Scientist: The target is the extracellular membrane CFEM domain-containing protein from Blastomyces.

Target sequence: MKVVPVALLALIGVTAGKESKKTPPDGVAGWDECAATLKCTSDWECQQTWSCWSLALYHDTDYCACGYTLNPTQCWCWTPNGHN

Starting minibinder: SEEEEAIRALIAQLEVELKKLEDYMVKRRAEVAGDDSEEVKEEFANLERIERDSKAKIAELKAQL

The two are predicted to dock like this:
Amino acid sequence: MKVVPVALLALIGVTAGKESKKTPPDGVAGWDECAATLKCTSDWECQQTWSCWSLALYHDTDYCACGYTLNPTQCWCWTPNGHN
Amino acid sequence: SEEEEAIRALIAQLEVELKKLEDYMVKRRAEVAGDDSEEVKEEFANLERIERDSKAKIAELKAQL
């Protein structure tokens, strides 16, 4: 990919708060929140919940993580029917 | 202390999720009774791993109190 300017990094940064061990290819999945009552402190906590496992792409909790920019204590997962 | 209260709150929240998992596993075992497929075996291997890891995390947190 060509050089990415600072303004383009800022646009990419809208989604950069979603960091998980595995990330699906574009178009394969969206994301959604899981385990809504849990205020997580680590990815591991989210990955140990039924709510996140049941939602996760391929039932693989490596697609789940704790926190994103607008909600840093909320578990979320990449999921087939998630939002984009 | 504030730290202990946060740990207790986290334990309570993880115990809620563990109960959901265990209730799902009971229901799911009944649904797939007699199904010896590798898909079902893999599903329960993953659910049982999550159950063990959840119990271990809860025990670890309780030990910090």
């Amino acid at each position: 990919m060509k050089v990415v300017p600072v303004a383009l990094l800022a646009l990419i940064g809208v989604t950069a708060g979603k960091e998980s061990k595995k990330t699906p290819p574009d178009g394969v999945a969206g994301w959604d929140e899981c385990a809504a009552t849990l205020k997580c402190t680590s990815d591991w906590e989210c990955q140990q919940t039924w709510s996140c496992w049941s939602l996760a792409l391929y039932h693989d909790t490596d697609y789940c993580a704790c926190g994103y920019t607008l909600n840093p204590t909320q578990c979320w997962c990449w999921t087939p029917n998630g939002h984009n | 202390s504030e730290e202990e209260e946060a740990i207790r709150a986290l334990i309570a929240q993880l115990e809620v999720e563990l109960k959901k998992l265990e209730d799902y596993m009971v229901k799911r075992r009944a649904e797939v009774a007699g199904d010896d497929s590798e898909e079902v075996k893999e599903e329960f291997a993953n659910l049982e791993r999550i159950e063990r890891d959840s119990k271990a995390k809860i025990a670890e947190l309780k030990a910090q109190l």

Colleague: All structures and outcomes here are computed, and none has been confirmed by experiment.

Scientist: D53, on the binder's second helix, rests against target W44 and Q48. Is predicted binding lower or higher after D53N?

Colleague: Much higher, so this variant becomes the parent. N53 keeps both contacts and adds a hydrogen bond to Q48. A neutral amide can both donate and accept hydrogen bonds, and it probably sits beside a tryptophan more comfortably than a charged carboxylate does.

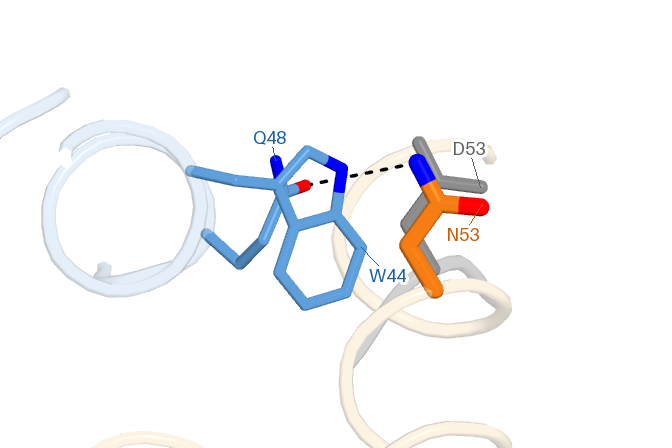
D53N beside target W44 and Q48, with the old side chain gray, the new one orange and the target's residues blue. Dashes in these pictures mark polar contacts in a single prediction; only those that persist from model to model count as bonds in the text.

Scientist: L21, on the binder's first helix, lies against target W50. Would L21F be expected to bind better or worse than the parent?

Colleague: Far worse. The model cannot place this variant reliably. An aromatic partner for tryptophan sounds attractive, but the ring may need more room than this spot offers.

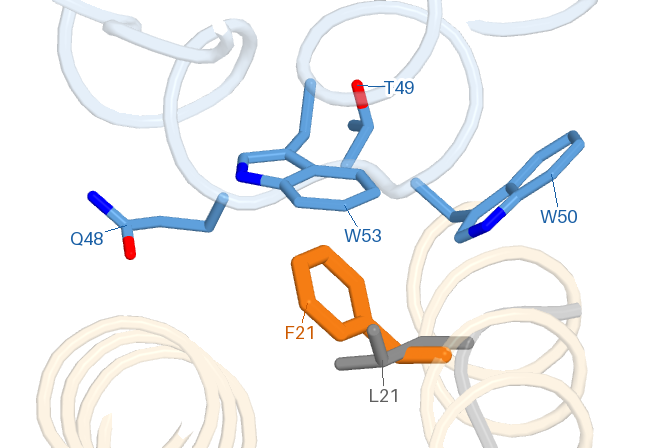
L21F with target Q48, T49, W50 and W53.

Scientist: Binder E17, in the first helix, touches target T49 and hydrogen-bonds to S51 and the backbone of W50 and S51. True or false: E17N and the parent are predicted to bind about equally?

Colleague: False; the variant fares much worse and has no dependable bound structure. Asparagine is shorter and neutral, so it probably cannot reproduce the carboxylate's hydrogen bonds.

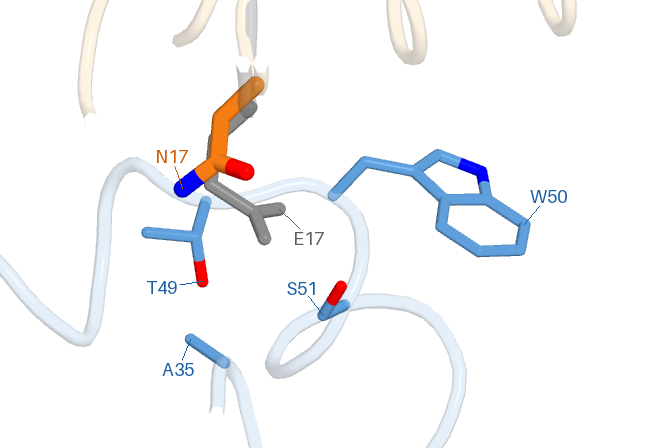
E17N laid onto the parent's pose, near target T49, W50 and S51.

Scientist: S54, on the binder's second helix, only grazes target Q48. Is S54Q a predicted improvement or a regression?

Colleague: A large regression, with the binding mode left uncertain. A light contact need not mean spare room, and glutamine may be too long to fit here.

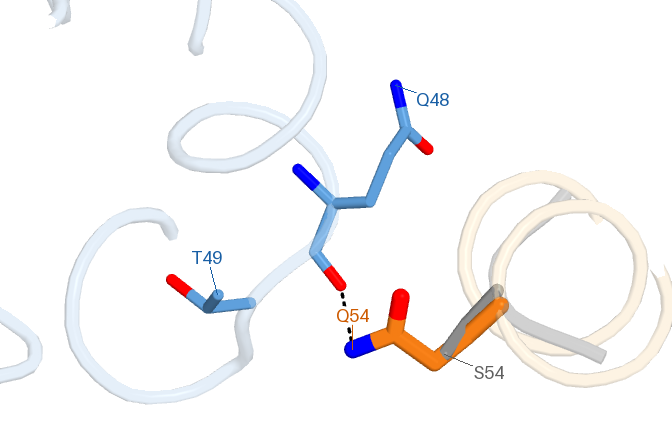
S54Q near target Q48 and T49.

Scientist: Back to binder E17, which bonds to the target's W50–S51 stretch. Does E17L lower or raise computed binding?

Colleague: It lowers it sharply, and no trustworthy complex emerges. Leucine's side chain cannot form hydrogen bonds, so it would likely leave those polar target groups without a partner.

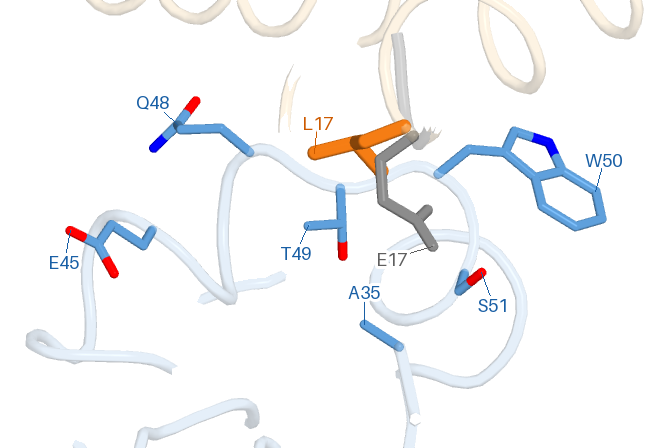
E17L laid onto the parent's pose, near target T49, W50 and S51.

Scientist: Q13, on the binder's first helix, contacts target T37 and L38 and hydrogen-bonds to the K39 backbone. Should we expect Q13M to bind better or worse?

Colleague: Worse. Methionine still lies along T37 and L38, but the hydrogen bond is gone. That suggests this target loop needs a polar tip as well as a side chain of similar length.

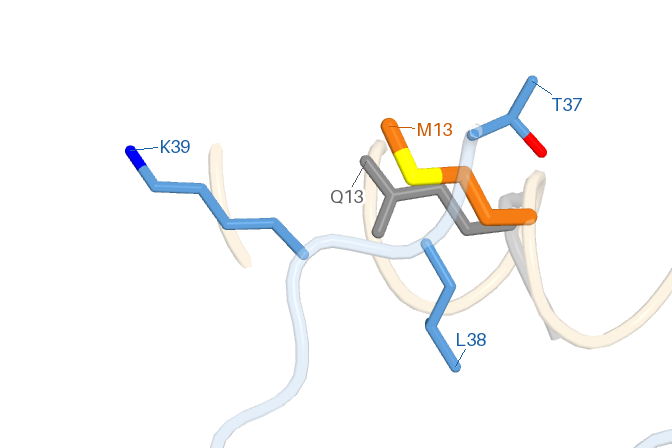
Q13M with target T37, L38 and K39.

Scientist: Q13Y replaces that same binder glutamine on the T37–K39 loop. My claim is that predicted binding stays about equal. True or false?

Colleague: False; it falls a long way, and the model is unsure where the binder sits. Tyrosine has a polar hydroxyl, but its rigid ring probably cannot deliver it to where the amide was.

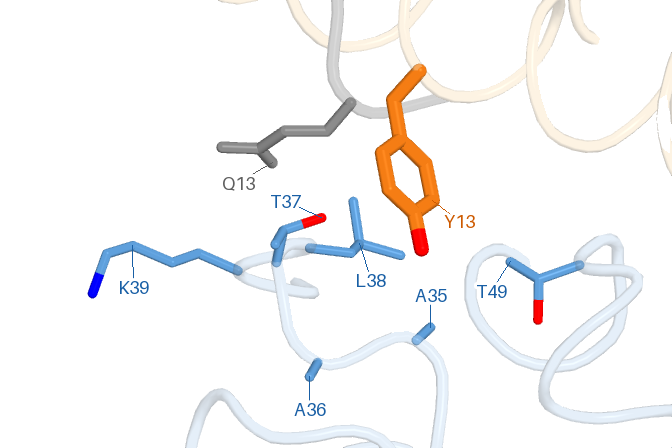
Q13Y with target T37, L38 and K39.

Scientist: The parent's N53 touches target W44 and Q48 and hydrogen-bonds to the latter. Is N53H an improvement or a regression in the predictions?

Colleague: A large regression. Histidine keeps those contacts, including the hydrogen bond, so they don't explain it. Elsewhere, binder E17 loses its bond to the W50 backbone, which hints that the larger ring shifts the binder.

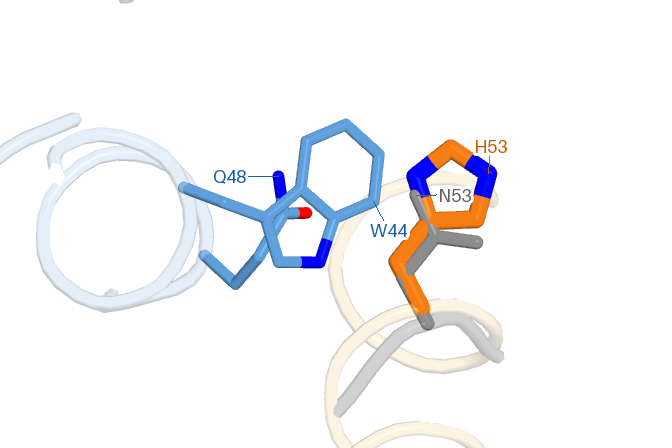
N53H with target W44 and Q48.

Scientist: What about L21Y, at the binder leucine touching target W50? Is modelled binding lower or higher?

Colleague: Much lower, with no reliable docking. Phenylalanine and tyrosine give the same result, which points to ring bulk as the likely problem.

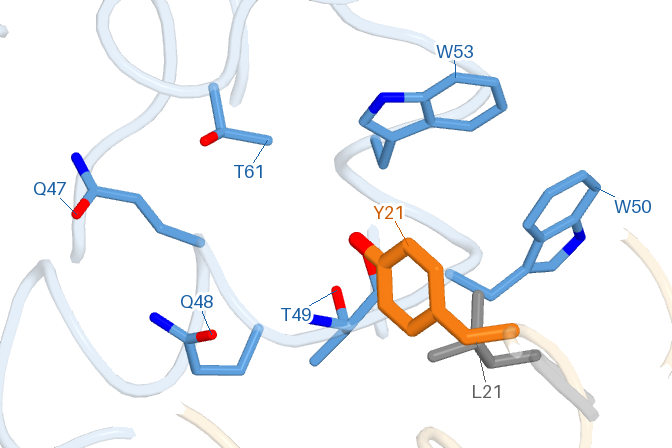
L21Y with target Q48, T49, W50 and W53.

Scientist: Q13F removes the binder amide that bonds to the target's K39 backbone. Is it predicted to bind better or worse than the parent?

Colleague: Far worse, and its placement is doubtful. Like methionine it cannot make that bond, and like tyrosine it brings a bulky ring, so it probably pays both costs.

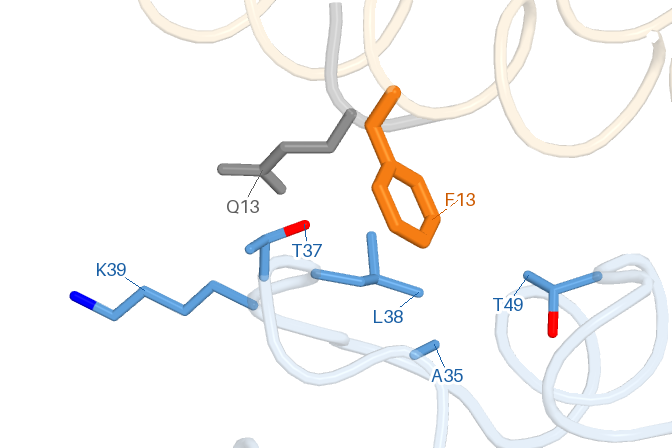
Q13F with target T37, L38 and K39.

Scientist: L10, on the binder's first helix, leans on target E45. True or false: L10Q and the parent have about equal predicted binding?

Colleague: True. Glutamine trades the packing for a hydrogen bond to E45, apparently an even exchange. The parent keeps leucine.

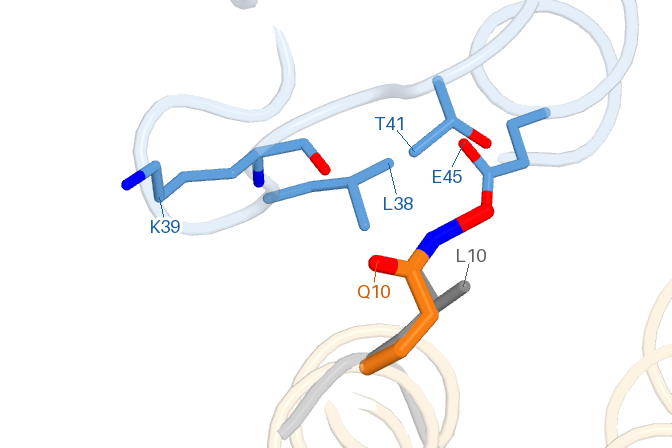
L10Q near target K39 and E45.

Scientist: E43, on the binder's second helix, sits against target W53. Does E43L come out as a computed improvement or a regression?

Colleague: A regression. Leucine still touches W53, so the contacts offer no clear explanation. Making a tryptophan's neighbor more hydrophobic does not automatically help.

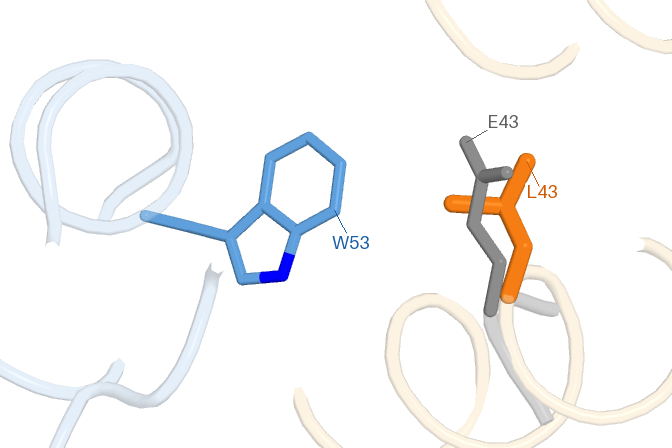
E43L beside target W53.

Scientist: One turn along, binder L47 also meets target W53. Is predicted binding lower or higher after L47K?

Colleague: Much lower, and the model finds no convincing arrangement. Lysine can pair with aromatic rings, but here a flexible, charged chain seems a poor substitute for leucine's branched hydrophobic surface.

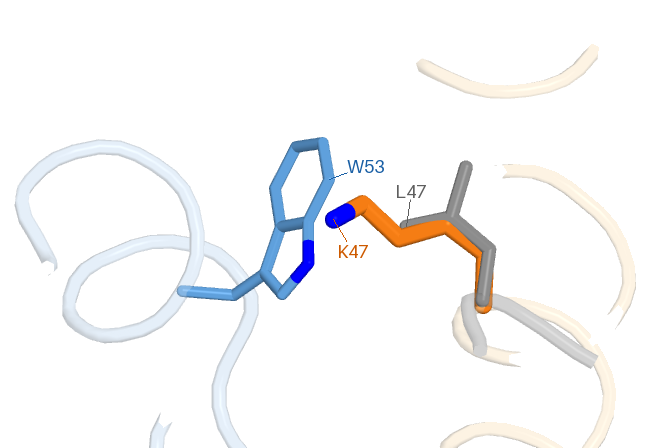
L47K laid onto the parent's pose, beside target W53.

Scientist: L21A shortens the binder leucine that contacts target W50. Would you expect it to bind better or worse?

Colleague: Better, and it becomes the parent, now D53N+L21A. Alanine still touches W50. Binder R49 gains hydrogen bonds to target Q48 and T61, and binder S54 gains one to the Q48 backbone. A smaller residue may let the helices settle closer to the target, which fits the poor showing of both rings here.

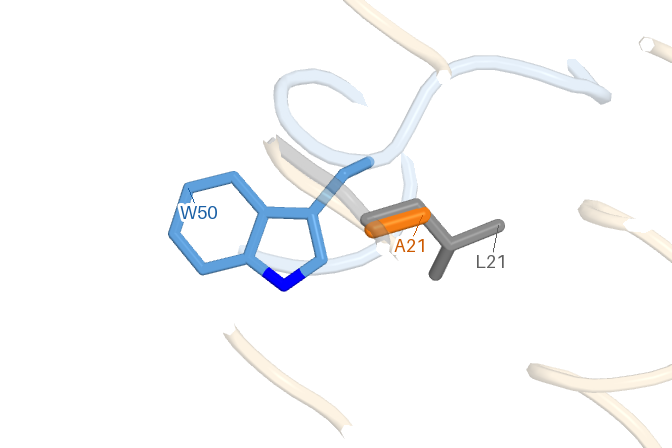
L21A beside target W50.

Scientist: L47A makes the same substitution at the binder leucine against target W53. The claim is that it matches the parent's predicted binding. True or false?

Colleague: False; it is far worse, with no well-defined binding mode. Together with the lysine result, this suggests W53 needs substantial hydrophobic coverage from position 47, more than a methyl group supplies.

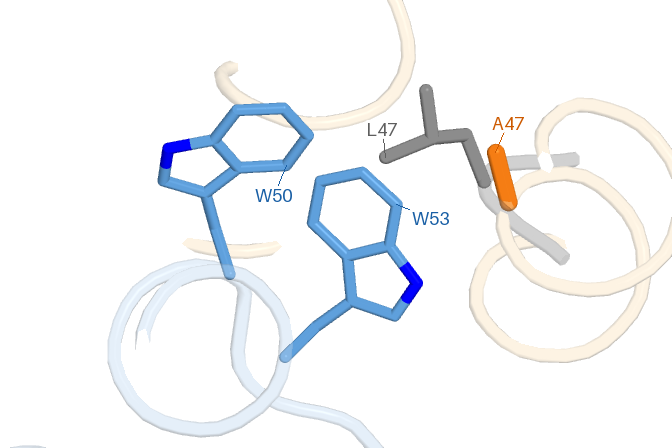
L47A near target W50 and W53.

Scientist: Now L10K, at the binder leucine next to target E45. Is that a predicted improvement or a regression?

Colleague: An improvement, making D53N+L21A+L10K the parent. Lysine lies against E45, forms a salt bridge with it and hydrogen-bonds to the target's K39 backbone. It probably gains by keeping the packing that glutamine gave up while adding a complementary charge.

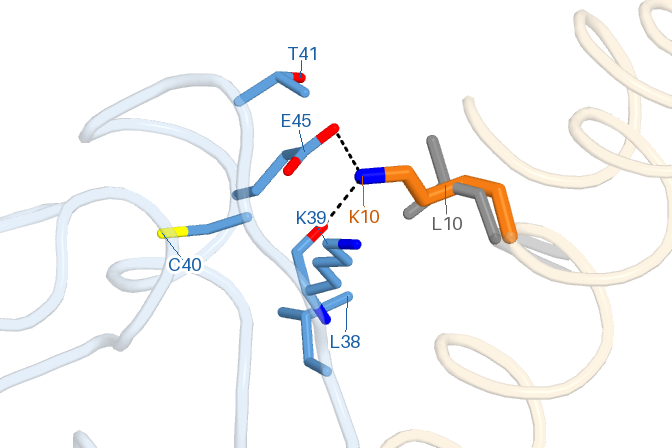
L10K with target K39 and E45.

Scientist: So binder K10 engages both E45 and the K39 backbone. Is computed binding lower or higher after K10R?

Colleague: Lower. Arginine retains the salt bridge and backbone hydrogen bond but loses the packing against E45. Shape seems to matter here alongside charge.

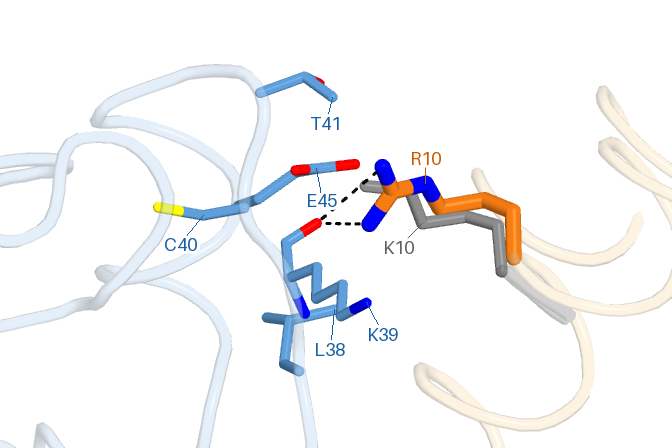
K10R with target K39 and E45.

Scientist: In the current parent, R49 on the second helix hydrogen-bonds to target Q48. Would R49I be predicted to bind better or worse?

Colleague: Neither; about the same. Isoleucine only brushes Q48, so the lost hydrogen bond appears to contribute little. The parent keeps arginine.

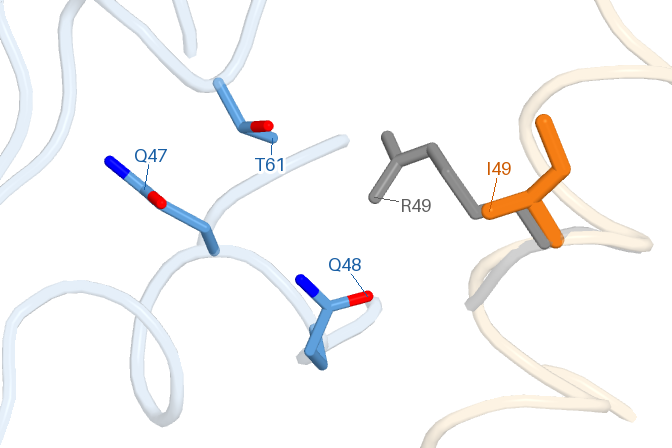
R49I near target Q47, Q48 and T61.

Scientist: Binder E17 now touches target A35 and T49, and still bonds to S51 and the W50 and S51 backbone. True or false: E17Q leaves predicted binding about equal?

Colleague: False; it is worse. Glutamine keeps the A35 and T49 contacts but swaps those hydrogen bonds for one to target T37. Binder K20 loses its contacts with W50 and S51, and A21 leaves W50, although binder N46 now touches target W53. Since asparagine and leucine also fare poorly, the site probably needs a carboxylate at glutamate's length.

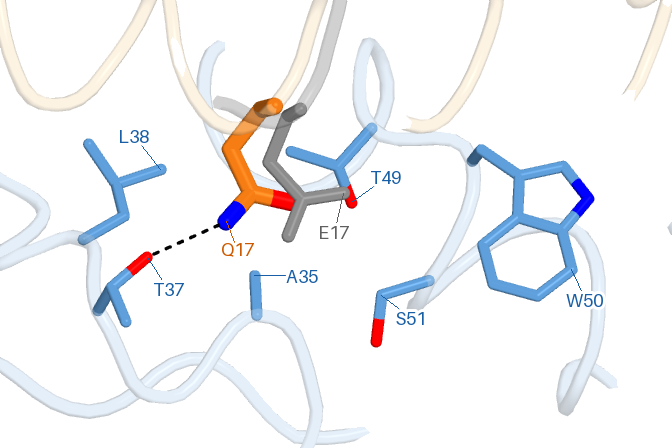
E17Q with target A35, T37, T49, W50 and S51.

Scientist: Which design is best overall?

Colleague: D53N+L21A+L10K. It is predicted to bind far better than the starting design, and its interface is modelled with confidence.

Final sequence: SEEEEAIRAKIAQLEVELKKAEDYMVKRRAEVAGDDSEEVKEEFANLERIERNSKAKIAELKAQL

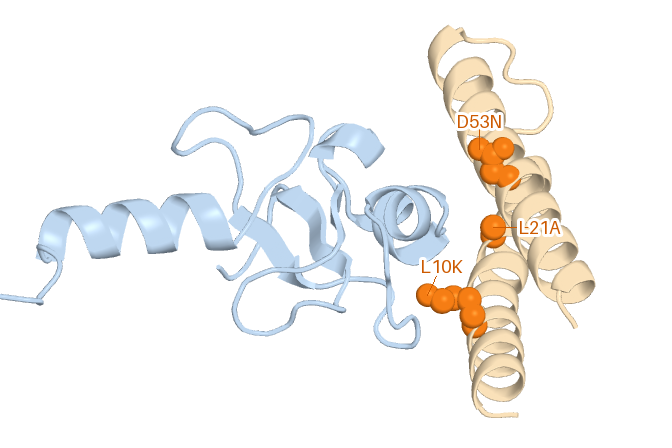
The final complex, with the target pale blue, the binder pale orange and the side chains that differ from the start as orange spheres.

Scientist: What does this target want from a binder?

Colleague: On the binder's first helix, the predictions favor precisely placed polar groups: lysine at 10 for target E45 and the K39 backbone, glutamine at 13 for that same backbone, and glutamate at 17 for W50 and S51. Position 21 does best with a small alanine beside W50, which binder K20 and Y24 also touch.

On the second helix, they favor leucine at 47 against target W53, and asparagine at 53 against target W44 and Q48. Binder I50 and K57 also contact these target residues, but no variant tests them. Glutamate is preferred to leucine at 43, while 49 accepts arginine or isoleucine.

They argue against aromatic rings at binder positions 13, 21 and 53, glutamine in place of S54, removing the carboxylate at 17, and shrinking or charging L47. Even similar side chains, such as arginine for K10 or methionine for Q13, carry a predicted cost.